# Fitting a minibinder to the lipoprotein GldH

The starting design is a 71-residue helical minibinder that sits across strands and neighbouring loops of its target, the gliding motility lipoprotein GldH from Parabacteroides.

Target sequence: MTDLSSKLNRATNRKISPKLKGFIVVLFMSLCFSCDQQALYDQYQAIDNTMWGKDKEYYFSFHVDDISVPYNLTFEVRNNNMYPYQNLWLFCNEEQPIGPLKRDTIECVLADEFGKWHGHGISLFQSSFPIRTNYKFEHPGMYTFSFRQGMRDSTLRGIQEIGFRVEKTN

Starting design: MSRRPRFKGNADAIFEEYLESGDPDPEAFIARLARNYAITQGASPEEAEAYRRYLREMFARYEERYRRRRQ

This is the structural model for those sequences.
Amino acid sequence: MTDLSSKLNRATNRKISPKLKGFIVVLFMSLCFSCDQQALYDQYQAIDNTMWGKDKEYYFSFHVDDISVPYNLTFEVRNNNMYPYQNLWLFCNEEQPIGPLKRDTIECVLADEFGKWHGHGISLFQSSFPIRTNYKFEHPGMYTFSFRQGMRDSTLRGIQEIGFRVEKTN
Amino acid sequence: MSRRPRFKGNADAIFEEYLESGDPDPEAFIARLARNYAITQGASPEEAEAYRRYLREMFARYEERYRRRRQ
Repeated sequence: MTDLSSKLNRATNRKISPKLKGFIVVLFMSLCFSCDQQALYDQYQAIDNTMWGKDKEYYFSFHVDDISVPYNLTFEVRNNNMYPYQNLWLFCNEEQPIGPLKRDTIECVLADEFGKWHGHGISLFQSSFPIRTNYKFEHPGMYTFSFRQGMRDSTLRGIQEIGFRVEKTN
Repeated sequence: MSRRPRFKGNADAIFEEYLESGDPDPEAFIARLARNYAITQGASPEEAEAYRRYLREMFARYEERYRRRRQ
């Protein structure tokens, strides 16, 4: 018996090393980027022509598989300088796979009393508003959240995009 | 006139949403709004209670206007 077993072990390790290291590095980098993408759902929708009609609803639909853990549900707003109000009222509906429609009325405060936008940005200001915290879904399945503006304007200018983010509570 | 964003009270829209909600108790609806405010704005219990009082005043004014339209 020669030193062939040692050479095979070394060759096996070396044969795996170069391409496997590259694959592991790429996979590791993908997992790192996935940490920023832990959300079950994270979508934005443009408000058509930056004019939100009074009767226009925007729908966010996602599937929940794990109801054993709590979630944080966050509404996102991107407004520009043309938005005429400090506040944004929302009428929100939660459609469950099983059970009644859940209605909510929510106020989002976008600016302080001096008219300075709270949102982050220079000309497009992004704000985040929790609407459910440590929320346990009652059934697995498809959920749909819908939003319409409650400002009573027939068309509401200056809201450029809205978003909805669903993520497990850490 | 001014281009500065202003606060807009929405008593009529909020009261109409209450009527559509089927909630038999306006105080329960108002309490839910105040709870949502606490979550969304990170308001203290004192701030949420002040908000609840504000909403009650708004509902009282809209209730009076709504009743007049029905005469």

The binder's N-terminal loop runs along target residues Pro84 to Asn87. Helix 1 rests against the target's Trp89, Phe91 and Arg152, helix 2 follows its strand from Asp104 to Val109, and helix 3 reaches its Glu107. Throughout, residues numbered above 71 are the target's, and the others named are the binder's.

All structures and binding changes here come from computational prediction, not from measurement. Each round makes one substitution in the working design, the best so far, and is judged against it.

## Round 1

What does R4K do in the binder's N-terminal loop?

Prediction: Computed binding is about the same, so Arg4 stays. Arginine grazes the target's Phe114, and lysine lies more fully against it. Both are long and positively charged, which may make them interchangeable here.

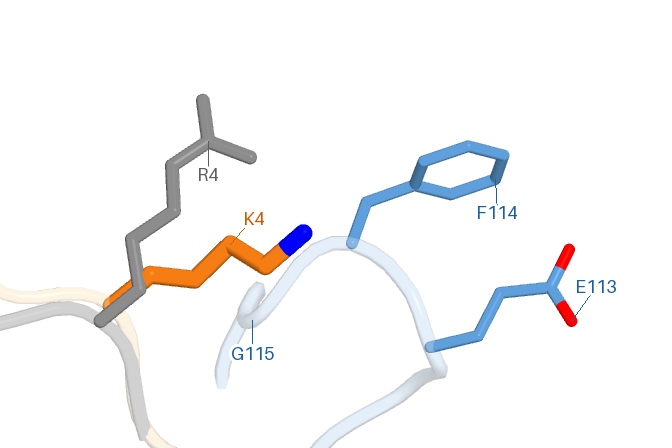
R4K beside target Glu113, Phe114 and Gly115, with the old side chain gray, the new one orange and the target's residues blue. These views use one predicted model apiece and draw its polar contacts as dashes; the text follows the consensus of the predictions, so the two can differ.

## Round 2

How does the charge reversal E17R fare in helix 1?

Prediction: Predicted affinity increases, and E17R joins the working design. Glu17 forms salt bridges with the target's Arg103 and Arg148. Arginine gives these up, still rests on Phe91, and hydrogen-bonds to Thr105. The binder also shifts: its Arg6 gains contact with Pro84 and bonds to the backbone of Asn81 and Tyr83, while Pro5 leaves Tyr85 and Gln86. The new bond and seating may outweigh the repulsion expected between Arg17 and nearby Arg148.

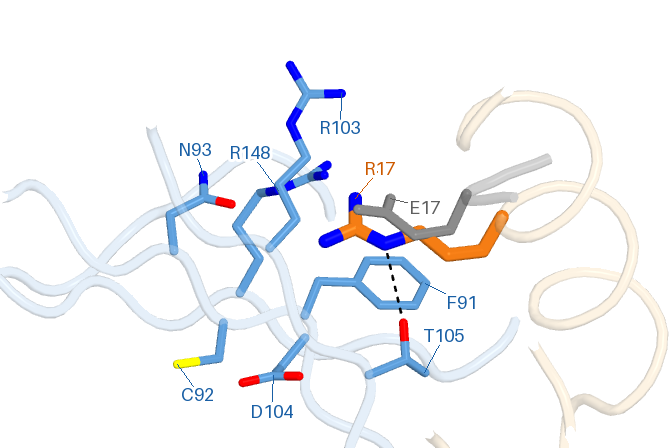
E17R with target Phe91, Arg103, Thr105 and Arg148.

## Round 3

What follows from P5R in the N-terminal loop?

Prediction: Computed binding goes down, and Pro5 is kept. Proline only brushes the target's Glu113 and Phe114. Arginine lies against Pro84, Tyr85, Gly115 and Trp117 and hydrogen-bonds to the backbone of Asn81, Tyr83 and Gly115. However, the binder's Arg6 loses its hold on Asn81, Tyr83 and Pro84, so the newcomer seems mainly to displace its neighbour from a site already filled.

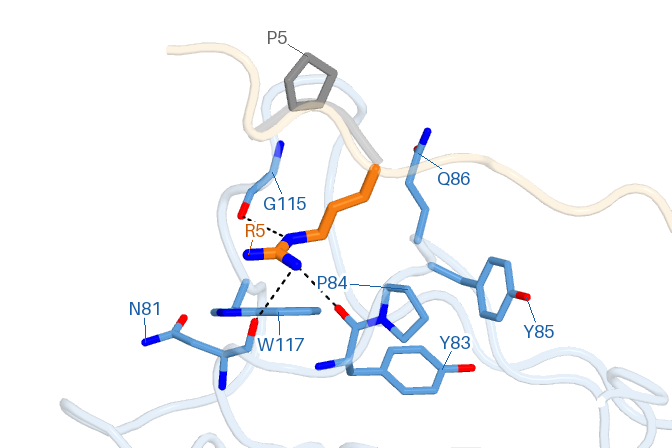
P5R among target Asn81, Tyr83, Tyr85 and Trp117.

## Round 4

How does R6Y, one step along the loop, affect binding?

Prediction: Predicted affinity is lower, so Arg6 remains. Like arginine, tyrosine contacts the target's Tyr85, Gly115 and Trp117, but the hydrogen bonds to Asn81, Tyr83 and Gln86 disappear. Arginine's guanidinium group is well suited to backbone carbonyls, and aromatic packing apparently does not replace it.

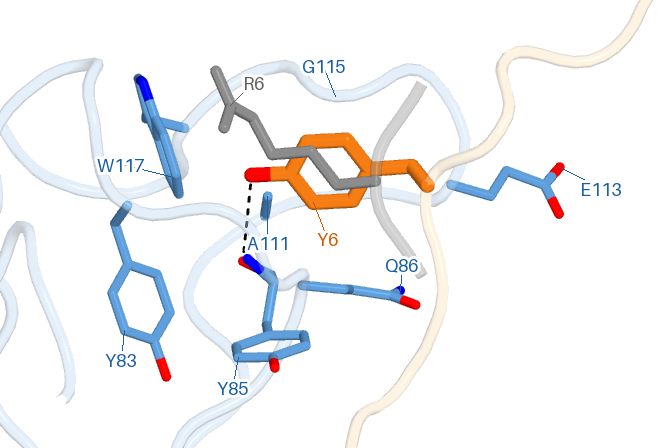
R6Y near target Tyr83, Tyr85, Gln86 and Trp117.

## Round 5

What happens when Y51F removes a hydroxyl from helix 3?

Prediction: Computed binding goes down sharply, and Tyr51 stays. Tyrosine hydrogen-bonds to the target's Glu107, which a phenylalanine side chain cannot do. That bond may be an important anchor, although the variant cannot be placed reliably on the target, leaving its contacts unknown.

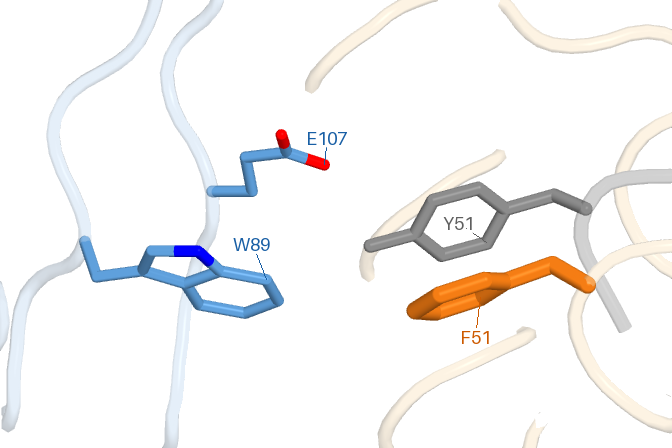
Y51F with target Trp89 and Glu107.

## Round 6

What is the effect of Q41F in helix 2?

Prediction: Predicted affinity is far lower, so the working design keeps Gln41. Glutamine rests against the target's Val109, while phenylalanine touches both Val109 and Glu107 in a shifted pose. A bulky ring unable to make glutamine's hydrogen bonds may suit this partly polar strand poorly, despite the added contact.

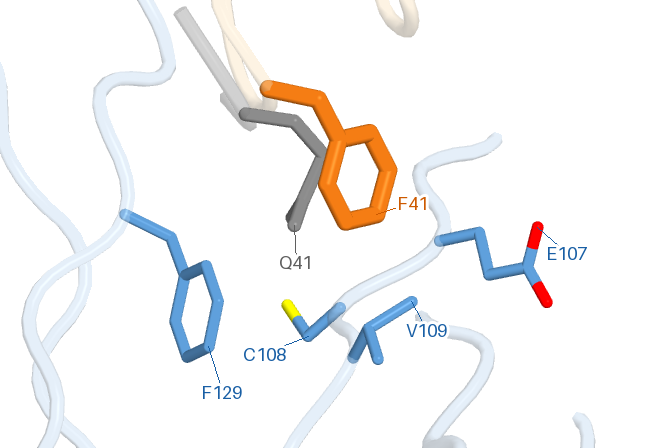
Q41F beside target Glu107, Val109 and Phe129.

## Round 7

How does helix 2 respond to the smaller ring of Y37H?

Prediction: There is a large decrease in predicted affinity, and Tyr37 is retained. Tyrosine skims the target's Glu107 and Val109, and histidine skims only Glu107. The binder's loop contacts also rearrange around Pro5 and Arg6, but neither change clearly explains so large a loss.

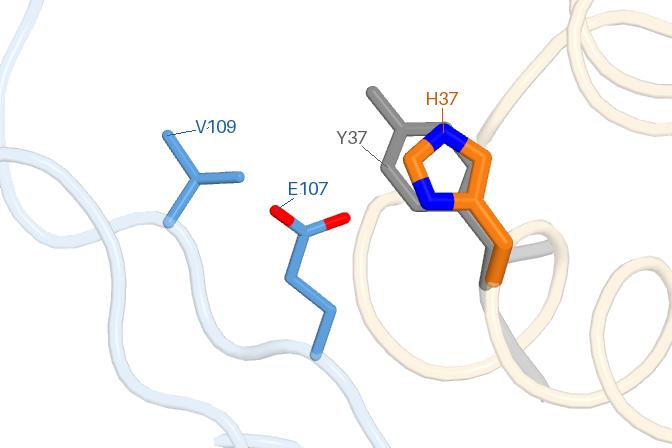
Y37H near target Glu107 and Val109.

## Round 8

What does I14T do in helix 1?

Prediction: Computed binding goes down steeply, so the substitution is dropped. Ile14 nestles against the target's Trp89, Phe91 and Thr105. Threonine hardly reaches Trp89, and the binder shifts. This largely aromatic patch probably needs more nonpolar surface than a small, polar side chain offers.

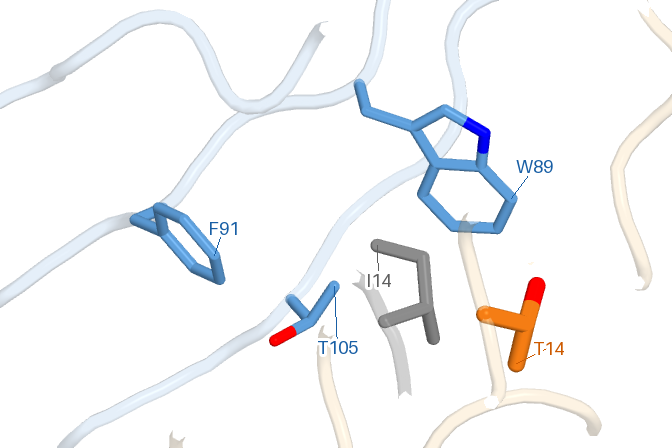
I14T facing target Trp89, Phe91 and Thr105.

## Round 9

What does I14M do at the same position?

Prediction: Predicted affinity decreases, though less than with threonine, and Ile14 stays. Methionine holds on to the target's Trp89 and Thr105 but loses Phe91 as the pose moves. Together, these rounds suggest that hydrophobicity helps and that isoleucine's branched shape fits better than a flexible chain.

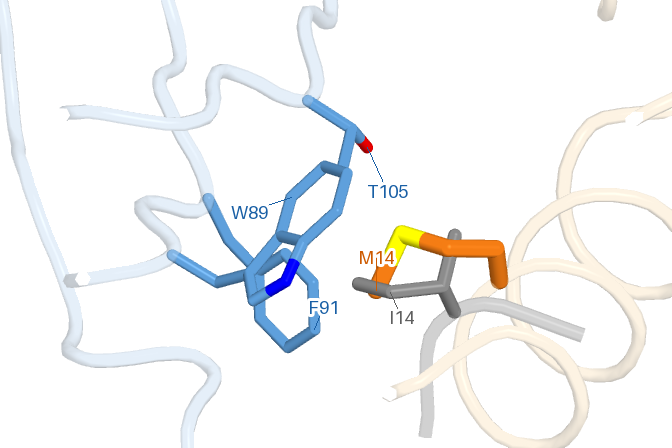
I14M facing target Trp89, Phe91 and Thr105.

## Round 10

How does D12M, in helix 1, change the picture?

Prediction: The variant has much lower predicted affinity and is set aside. Asp12 forms a salt bridge with the target's Arg152, whereas neutral methionine finds no lasting partner and the binder shifts. The charge pair plausibly helps to seat this end of the helix.

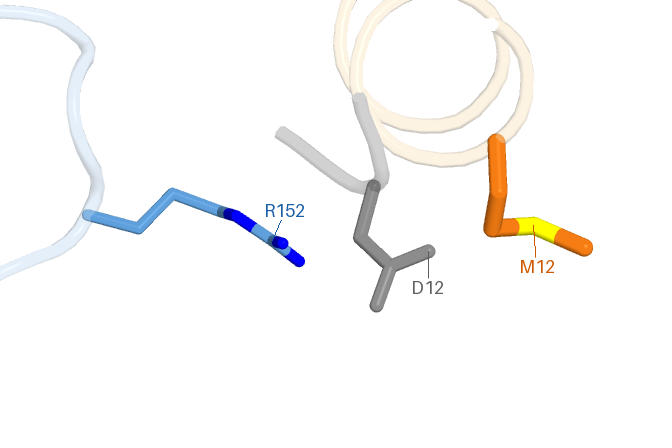
D12M with target Arg152.

## Round 11

What comes of R6W in the N-terminal loop?

Prediction: Computed binding goes down, leaving Arg6 in place. Tryptophan preserves the packing against the target's Pro84, Tyr85, Gly115 and Trp117 and adds a hydrogen bond to the Gly115 backbone. As with tyrosine, though, the bonds to Asn81, Tyr83 and Gln86 are lost, which may be why both rings fall short.

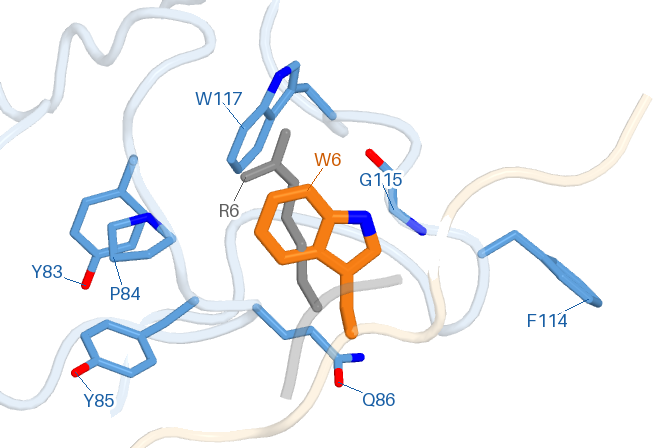
R6W among target Pro84, Tyr85, Gly115 and Trp117.

## Round 12

How does L33S fare in helix 2?

Prediction: Predicted affinity decreases greatly, so Leu33 is kept. Leucine leans on the target's Thr105, while serine makes no consistent contact and the pose shifts. Removing nonpolar bulk likely leaves the helix less well supported on the strand.

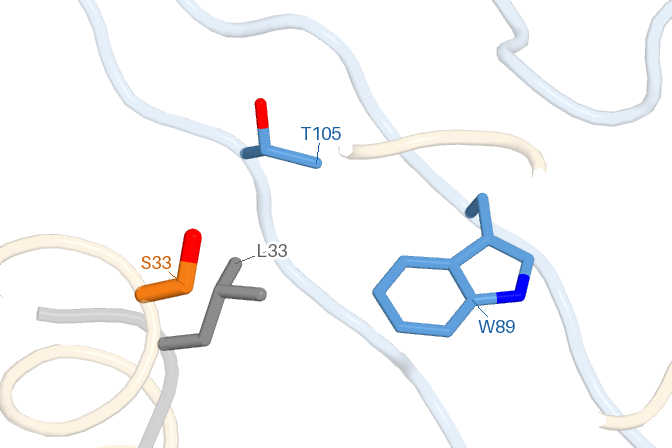
L33S near target Trp89 and Thr105.

## Round 13

What happens when N36E adds a negative charge to helix 2?

Prediction: Computed binding goes far down, and Asn36 stays. Asparagine hydrogen-bonds to the target's Asp104 and the backbone of Thr105, and touches Ile106. Glutamate sustains none of this, and the binder adopts a different pose. Its extra length, lack of a side-chain hydrogen-bond donor and repulsion from Asp104 could all contribute.

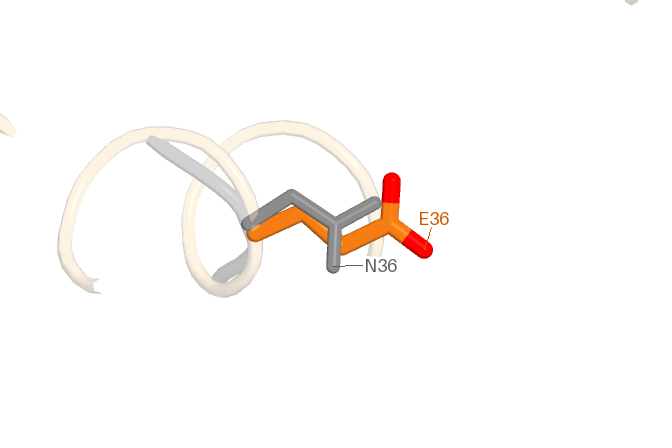
N36E, with the previous binder superimposed on the new pose.

## Round 14

What is the effect of F29M, also in helix 2?

Prediction: Predicted affinity is lower, so Phe29 remains. Phenylalanine makes only glancing contact with the target's Thr105, and methionine has no stable contact. That difference explains little, though the ring may help to support the binder's own fold.

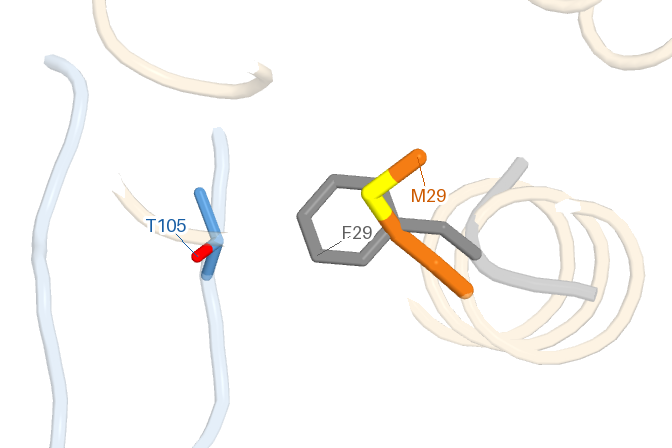
F29M near target Thr105.

## Round 15

What happens when N36R adds a positive charge to helix 2?

Prediction: Predicted affinity decreases sharply, and Asn36 is again retained. Arginine forms a salt bridge with the target's Asp104, but loses asparagine's contacts with Thr105 and Ile106 and approaches the positive Arg132 in a shifted pose. Since either charge does badly, the site seems to favor a short, neutral amide that can bond to the strand's backbone.

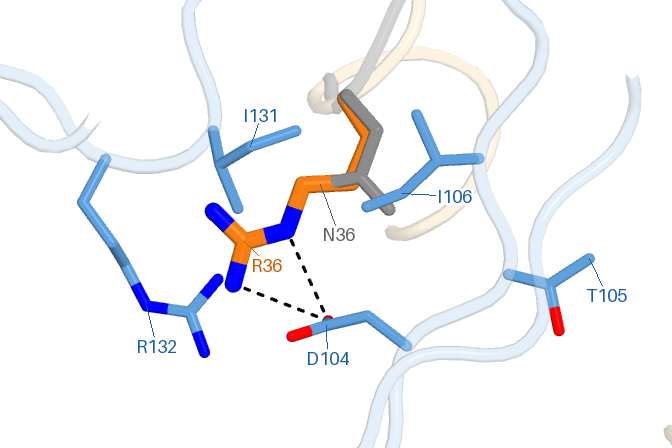
N36R with target Asp104, Thr105, Ile106 and Arg132.

## Round 16

What does G9P do in the loop leading into helix 1?

Prediction: Computed binding goes up, and G9P enters the working design. Glycine's backbone hydrogen-bonds to the target's Asn87 and Trp89, and proline keeps only the bond to Trp89. Nearby, the binder's Arg4 settles on Phe114 and Pro5 regains Tyr85 and Gln86. Proline restricts the backbone, so it may hold the loop in a favorable shape. Arg6 loses its bonds to Asn81 and Tyr83, as in many poorer variants, so that loss alone does not decide an outcome.

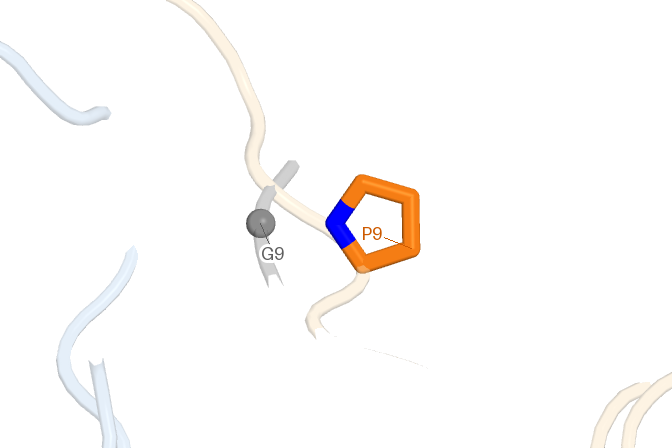
G9P, with the previous binder superimposed on the new pose.

## The resulting design

The best design carries G9P/E17R, and its predicted affinity is far higher than that of the start, with a confidently modelled interface.

Final sequence: MSRRPRFKPNADAIFERYLESGDPDPEAFIARLARNYAITQGASPEEAEAYRRYLREMFARYEERYRRRRQ

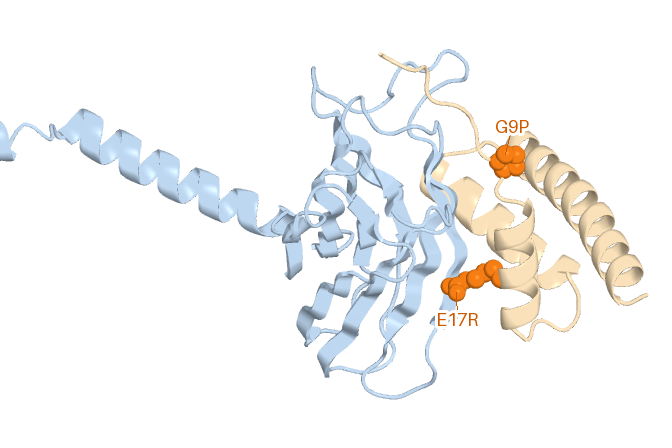
The final complex, with the target pale blue, the binder pale orange and the G9P/E17R side chains as orange spheres.

## What does GldH want from a binder?

The predictions favor a loop that hydrogen-bonds through its backbone to the target's Pro84, Gln86, Asn87 and Trp89, with prolines at binder positions 5 and 9 and arginine at 6. Lys8 and Asn10, never varied, tie this loop to the target's Gly150, Met151 and Asp153.

On helix 1, they favor branched, hydrophobic Ile14 against Trp89 and a long Arg17 reaching Phe91 and Thr105. Acidic residues meet the target's arginines: Glu16 pairs with Arg152 and Glu20 with Arg103 in the final model, and Asp12 is worth keeping. Along the target's strand, the preferred residues are nonpolar Leu33, the amides Asn36 and Gln41, and Tyr51 with its hydroxyl at Glu107.

The changes to avoid, by these predictions, are arginine at 5, aromatic rings at 6 or 41, small polar residues at 14 or 33, and long charged ones at 36. Phe29 and Tyr37 are also best left alone, however lightly they touch the target.